Researcher: The target is a universal stress protein from Anaerosphaera, possibly a single domain of it: MKILIPVDGSKMTKNVIDKAEEIGKVFEAKLILMTVLDSANLTDRYFYATAYTSKLKELENMLEKLKEENSDYPYEIETVLKTGMPYDEIVKLADEEDVDLIVMGNRGLGAFSRTLLGSVSNKVLNHSDKSVLVVKTDLEEED

The starting design is a 66-residue minibinder: MSKKSKKIVKLLLKLFEKAIKKYSGDDNKKYKEKIEFKDENVVIFYFAKNKKRIKKLLKFLKKLMS

Predicted complex (target, then binder):
């Protein structure tokens, strides 16, 4: 049993991972924590090699920190960093790993109170043949 | 198995059985079943288009409850 967990480092990340772990403990599942550096929105400031490399390193450190914070999970956790369009890289990795489940948030500022699904989660649902669990929290977002 | 884990297994069993009965197999859209954890988080489970993947997980859940 493999569960793919796309994360973005937002306040939602903990809720998404916690729910994935609840399910994963039931199925004795390997967790794949992944994130995507969105290349579709690159601007002139992303042409600077230093800024791009710094962002990659930031995301690598985020994934390793999340893995360490969840070291009490009784099964395997793997981290994967991709560059590209988020929904496409999620669907692609889900197919490559033949995951049984994708667990993701419903994404976007205010999305919990106004809409069920953000653009990334909608596209994953439309383009993947995998089961998807969308986590929606009633917790207030604090900035 | 903890009390919380038994609750999750029972909810998933009910949900997967409902999905299999509802699933025709000729629709390109995912079936949608809402799992509510009344305490804090609302989650929505979108089932795979392929019944074999759903049945694989259901078989595993049934073994846990036997």
């Amino acid at each position: 049993m493999k569960i793919l967990i796309p994360v973005d480092g937002s306040k939602m990340t903990k809720n998404v991972i916690d729910k994935a772990e609840e399910i994963g403990k039931v199925f004795e599942a390997k967790l794949i924590l992944m994130t995507v550096l969105d290349s579709a929105n690159l601007t002139d400031r992303y042409f600077y090699a230093t800024a791009y490399t710094s962002k990659l390193k930031e995301l690598e450190n985020m994934l390793e920190k999340l893995k360490e914070e969840n070291s009490d999970y009784p099964y395997e956790i793997e981290t994967v960093l991709k560059t590209g369009m988020p929904y496409d890289e999620i669907v692609k990795l889900a197919d490559e790993e033949d995951v049984d489940l994708i667990v993701m948030g419903n994404r976007g500022l205010g999305a919990f109170s106004r809409t069920l699904l953000g653009s990334v989660s909608n596209k994953v649902l439309n383009h993947s043949d995998k089961s998807v669990l969308v986590v929606k929290t009633d917790l207030e977002e604090e900035d | 198995m903890s009390k919380k884990s038994k609750k999750i297994v029972k909810l998933l069993l009910k949900l997967f059985e409902k999905a299999i009965k509802k699933y025709s197999g000729d629709d390109n859209k995912k079936y949608k079943e809402k799992i509510e954890f009344k305490d804090e988080n609302v989650v929505i489970f979108y089932f795979a288009k392929n019944k074999k993947r759903i049945k694989k997980l259901l078989k595993f859940l049934k073994k846990l409850m036997s």

How does it sit?

Modeller: The structures and binding effects here all come from computation, with nothing measured. The binder's second strand pairs with the target backbone at Val132, Val134 and Lys136. Its two helices cover target Val26 and Phe27, a loop lies against target Lys130 and Ser131, and salt bridges reach target Glu22, Asp98 and Asp100. Each candidate is built on the running best and compared with it.

Researcher: What does Arg53→Phe do in the binder's second helix?

Modeller: Predicted affinity falls sharply. Arginine forms a salt bridge with target Asp98, which phenylalanine cannot do. That loss may matter, but the candidate cannot be placed reliably on the target.

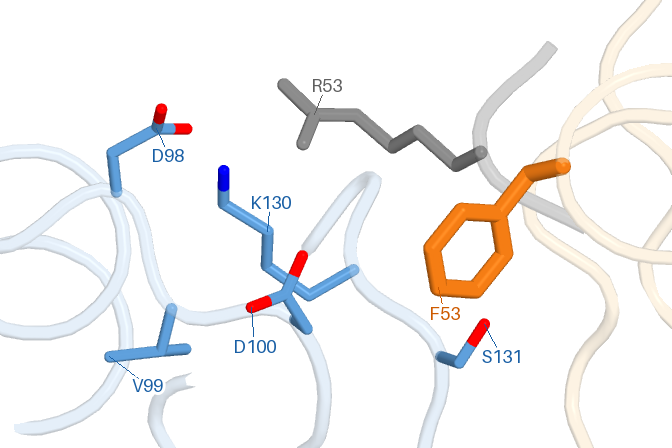
Arg53→Phe, with the old side chain gray, the new one orange, and target Asp98, Asp100 and Lys130 blue. Throughout, dashed lines are the polar contacts of just the one model drawn; the text counts only contacts that most of the models share.

Researcher: And Lys7→Arg in the first helix, with Ile44→Asp in the second strand?

Modeller: Predicted affinity holds steady. Neither residue at position 7 has a lasting target contact. Aspartate gives up isoleucine's contact with target Leu116 but keeps the backbone hydrogen bond to Val134, suggesting that the backbone matters most here.

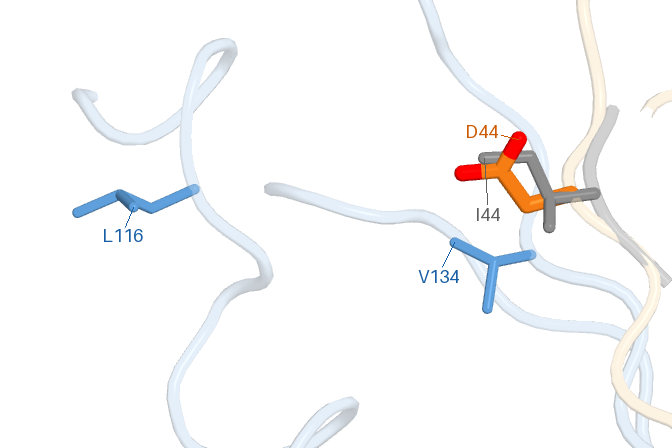
Ile44→Asp beside target Leu116 and Val134.

Researcher: What about Phe45→Leu in that strand?

Modeller: It is expected to hurt. Phenylalanine spans target Leu101, Ser131 and Leu133, whereas leucine reaches only Leu133. Although still hydrophobic, it seems too small to cover this patch.

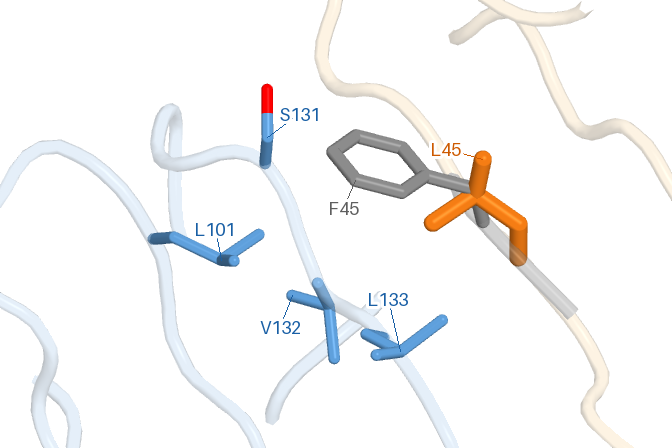
Phe45→Leu with target Leu101, Ser131 and Leu133.

Researcher: How does Lys4→Arg fare in the first helix?

Modeller: Predicted affinity is about the same. Either side chain forms a salt bridge with target Glu22, though arginine also brings its positive charge near target Lys19. The starting design remains the running best.

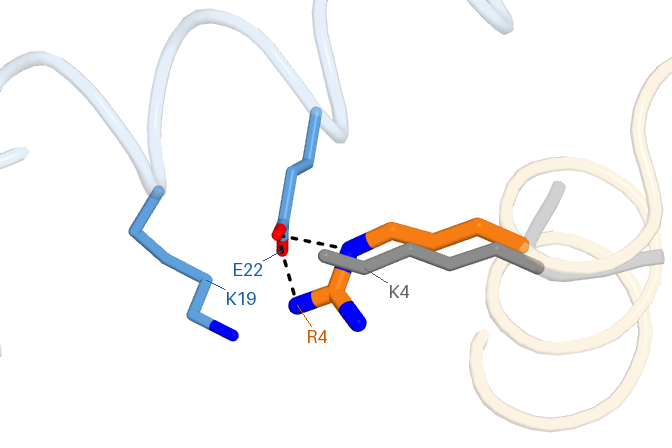
Lys4→Arg near target Lys19 and Glu22.

Researcher: And Val43→Ala in the second strand?

Modeller: Predicted affinity rises, making this the running best. Valine touches target Lys19 and Leu133, while alanine touches Leu133 and Val135. Elsewhere, binder Leu12 meets target Val26, binder Phe37 meets target Glu22, and binder Asn41 hydrogen-bonds to target Asn15. The smaller side chain may let its neighbours settle closer.

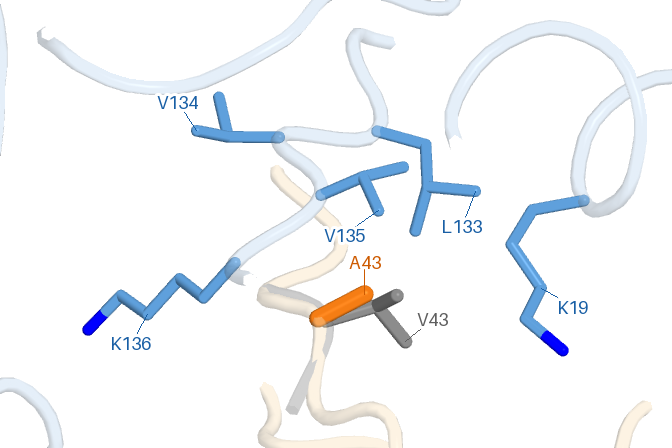
Val43→Ala among target Lys19, Leu133 and Val135.

Researcher: What happens with Ala48→Pro, in the loop after that strand?

Modeller: It is expected to hurt badly, and no dependable bound structure emerges. Alanine nestles against target Lys130 and Ser131, with a backbone hydrogen bond to Ser131. Proline lacks an amide hydrogen and restricts the backbone, either of which could spoil that fit.

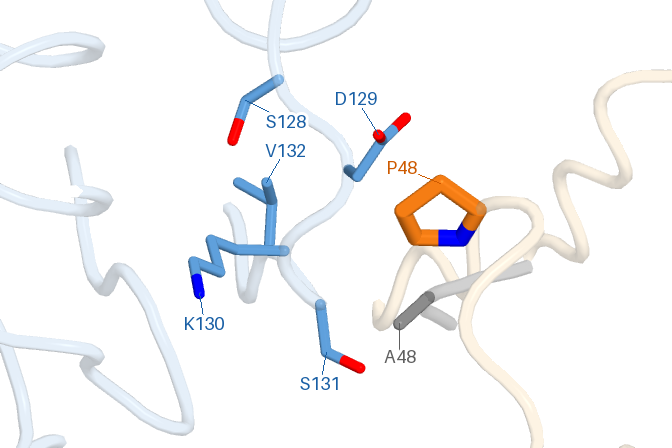
Ala48→Pro beside target Lys130 and Ser131.

Researcher: Suppose Leu12→Ile in the first helix comes with Lys34→Asn, Phe37→Tyr and Phe45→Tyr in the strands?

Modeller: Predicted affinity falls steeply, and the binder's placement becomes uncertain. In the running best, binder Leu12 touches target Val26 and Phe27, binder Phe37 touches target Lys19 and Glu22, and binder Lys34 has no stable partner. A hydroxyl at position 45 could be costly against hydrophobic target Leu101 and Leu133, but no single mutation can be blamed.

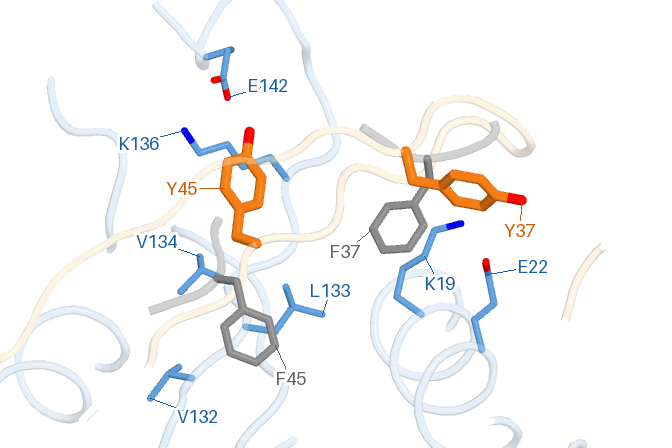
Phe45→Tyr and Phe37→Tyr laid onto the earlier design's pose, with target Lys19, Glu22 and Leu133.

Researcher: What about Glu33→Ala in the first strand, paired with Ile44→Asp?

Modeller: Predicted affinity hardly moves, so neither is kept. Position 33 has no persistent contact either way, and position 44 retains its backbone bond to target Val134. Binder Ile8 gains contact with target Glu22, while binder Leu12 loses target Val26.

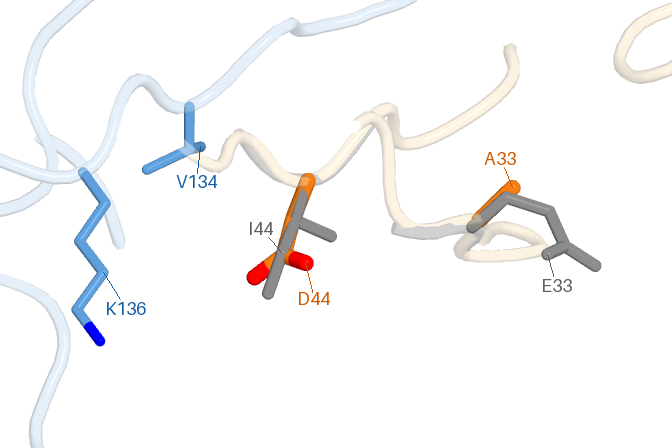
Ile44→Asp and Glu33→Ala, with target Val134 and Lys136.

Researcher: And Asn41→Ile with Val42→Thr, early in the second strand?

Modeller: The pair is expected to help, and both join the running best. Isoleucine trades the hydrogen bond to target Asn15 for packing against it and still touches target Lys19. Threonine preserves the backbone bond to target Lys136. Both are beta-branched residues, which generally suit strands, but their contributions cannot be separated.

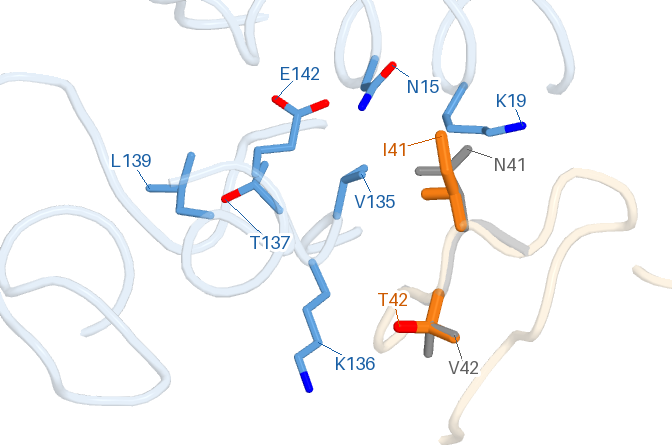
Asn41→Ile and Val42→Thr, with target Asn15, Lys19 and Lys136.

Researcher: How about Asp39→Ser, between the strands, with Tyr46→Phe in the second strand?

Modeller: Predicted affinity falls. Aspartate, though close to target Glu22, forms a salt bridge with target Lys19 that serine loses. Binder Ile41 also parts from target Asn15 and Lys19. Phenylalanine keeps tyrosine's contacts with target Leu125, Val132 and Val134, so the loop mutation is the likelier cause, although it is not isolated.

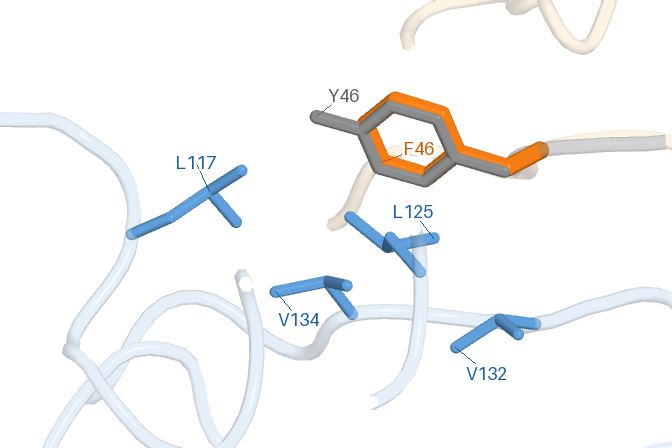
Tyr46→Phe with target Leu125, Val132 and Val134.

Researcher: What does Ile41→Phe do?

Modeller: It is expected to hurt. Both side chains rest against target Asn15 and Lys19, so the contacts do not explain the difference. Isoleucine stays.

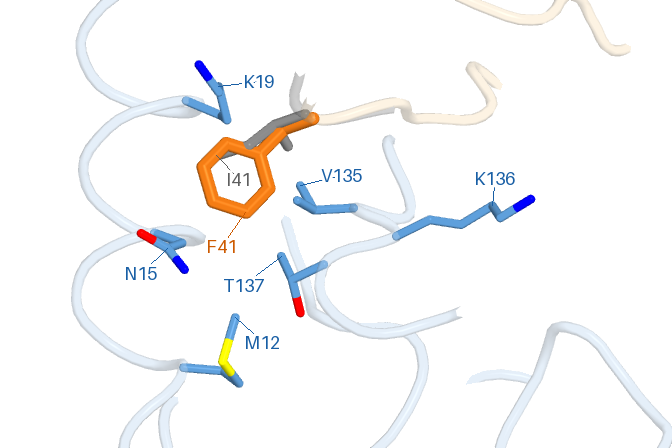
Ile41→Phe beside target Asn15 and Lys19.

Researcher: And Arg53→Lys with Leu61→Met, both in the second helix?

Modeller: Predicted affinity falls with this pair. Lysine loses the salt bridge to target Asp98 yet stays near the positive target Lys130, while methionine keeps leucine's contact with target Phe27. Together with the phenylalanine result at position 53, this suggests arginine's reach and charge both matter, though methionine may contribute to the loss.

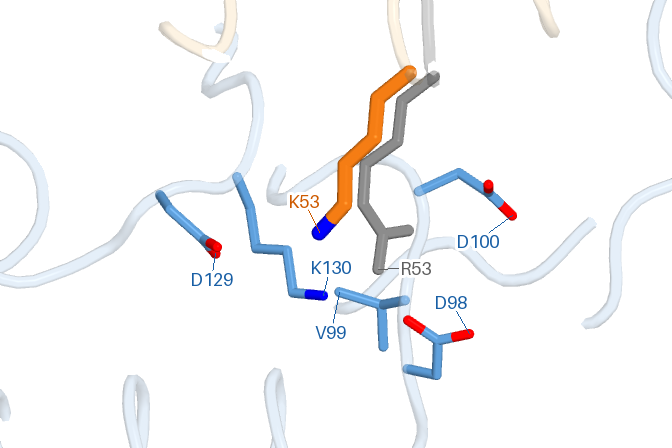
Arg53→Lys near target Asp98, Asp100 and Lys130.

Researcher: What of Ala48→Tyr, with Leu64→Phe in the second helix?

Modeller: They are expected to hurt greatly. Tyrosine keeps the backbone bond to target Ser131, but its packing shifts from target Lys130 and Ser131 to Asp129 and Lys130. Where leucine rested on target Val26, phenylalanine only grazes Val26 and Glu28. Either larger ring could be disturbing the fit.

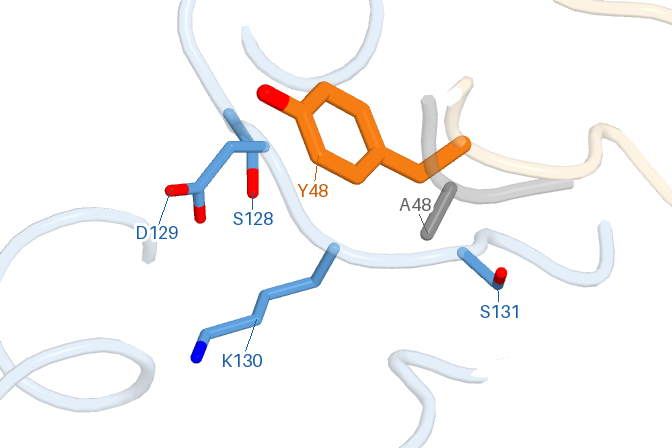
Ala48→Tyr with target Asp129, Lys130 and Ser131.

Researcher: How does Lys30→Arg fare, in the loop before the first strand?

Modeller: Predicted affinity rises, and the mutation is carried forward. Like lysine, arginine lies against target Leu125 and hydrogen-bonds to the backbone of Ser128 and Lys130, but it also bonds to the backbone of Leu125. Its broad guanidinium group probably suits these clustered carbonyls. Binder Lys49 also gains hydrogen bonds to the target backbone at Asn126 and Asp129.

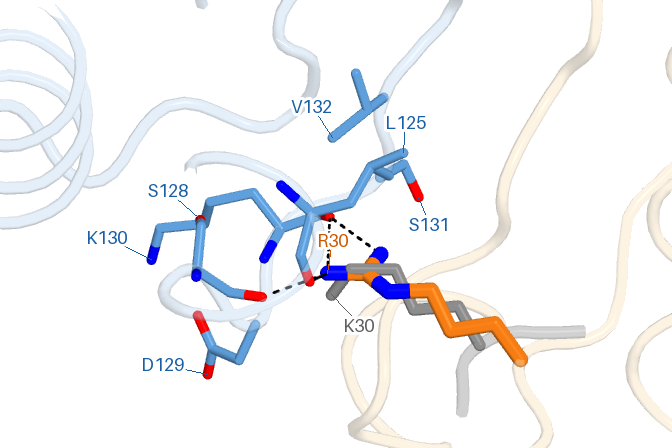
Lys30→Arg among target Leu125, Ser128 and Lys130.

Researcher: And Ile44→Asp on its own?

Modeller: It is expected to neither help nor hurt, so the running best stands. The backbone bond to target Val134 persists, while binder Lys56 and Phe60 lose touch with target Met1.

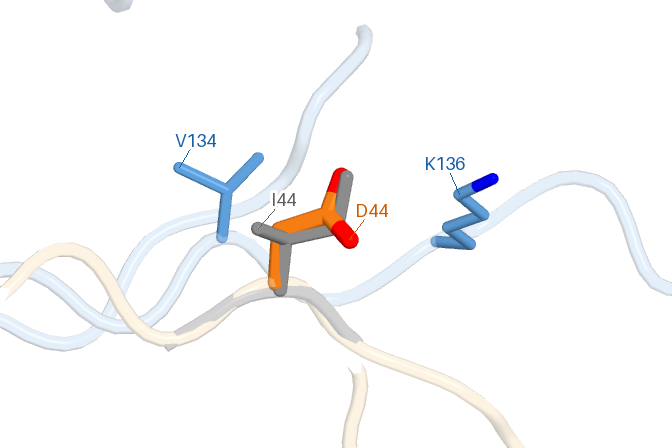
Ile44→Asp beside target Val134 and Lys136.

Researcher: What happens with Ala48→Leu?

Modeller: Predicted affinity falls a long way, with no trustworthy placement of the binder. Alanine's site against target Lys130 and Ser131 probably has too little room for leucine.

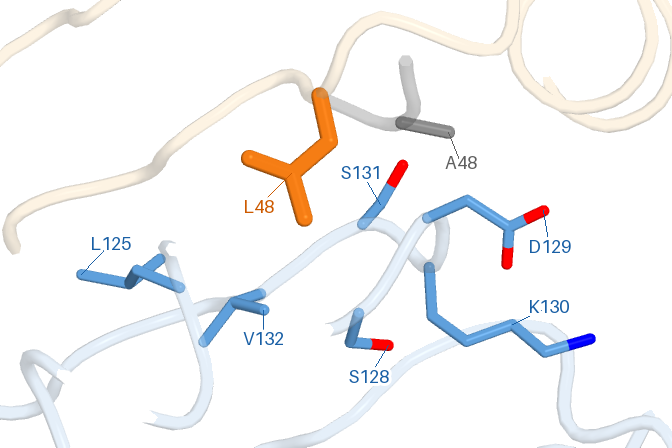
Ala48→Leu near target Asp129, Lys130 and Ser131.

Researcher: And Ala48→Met with its loop neighbour Lys49→Arg?

Modeller: This candidate is expected to hurt severely. Methionine retains alanine's contacts, but arginine merely brushes target Asp129, losing lysine's hydrogen bonds to the target backbone at Leu125, Asn126 and Asp129. Extra bulk at position 48 might displace the loop, or arginine itself might fit poorly.

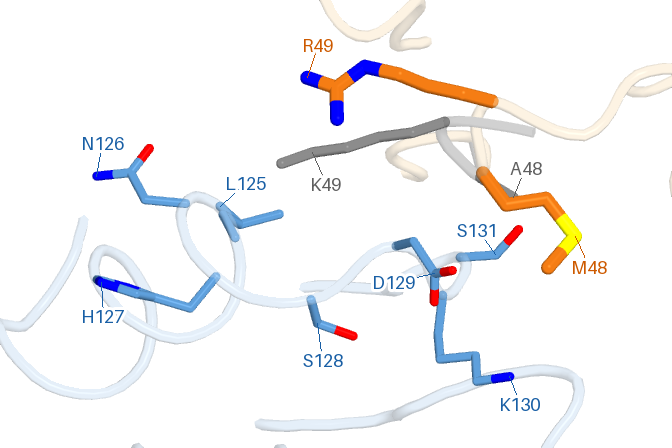
Ala48→Met and Lys49→Arg, with target Leu125, Asn126, Asp129 and Ser131.

Researcher: What about Ile8→Leu and Val9→Ala in the first helix, with Ile44→Asp and, in the second helix, Leu58→Ile?

Modeller: Predicted affinity rises, and all four are kept. Leucine at position 8 adds target Ile23 to the contacts with Glu22 and Val26, and alanine still touches target Val26. Aspartate keeps the backbone bond to target Val134 and now forms a salt bridge with Lys136. Position 58 has no consistent contact before or after. The new packing and charge pairing are plausible reasons, but aspartate alone was neutral and no mutation can take sole credit.

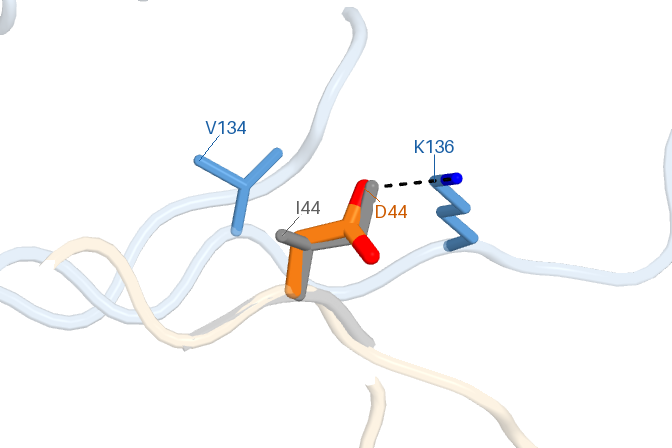
Ile44→Asp with target Val134 and Lys136.

Researcher: Which design is best overall?

Modeller: That candidate, whose predicted affinity is far above the start and whose interface is modelled with confidence. It carries Ile8→Leu, Val9→Ala, Lys30→Arg, Asn41→Ile, Val42→Thr, Val43→Ala, Ile44→Asp and Leu58→Ile.

Its sequence is: MSKKSKKLAKLLLKLFEKAIKKYSGDDNKRYKEKIEFKDEITADFYFAKNKKRIKKLIKFLKKLMS

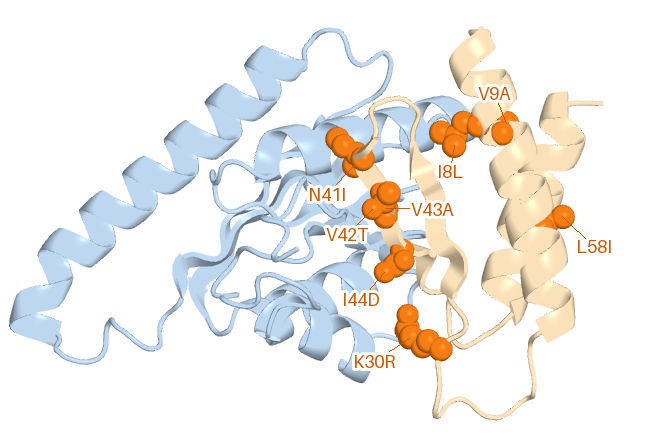
The whole final complex, with the target pale blue, the binder pale orange and side chains that differ from the start as orange spheres.

Researcher: So what does this target want from a binder?

Modeller: The predictions favor a strand paired with the target backbone from Val132 to Lys136. Along that binder strand, they prefer isoleucine to phenylalanine at 41, a small alanine at 43, and phenylalanine at 45 to cover target Leu101 and Leu133. Binder Tyr46 lies over target Leu125, Val132 and Val134, while position 44 accepts isoleucine or aspartate.

Around the strand, they favor hydrophobic helix faces over target Ile23, Val26 and Phe27, arginine at binder position 30 to bond with the target backbone, and arginine at 53 to reach target Asp98. Binder Asp39 and Lys49 also look worth keeping, though that evidence comes from paired mutations.

They argue against shrinking binder Phe45, replacing binder Arg53 and, most consistently, putting proline or a bulky side chain in place of binder Ala48.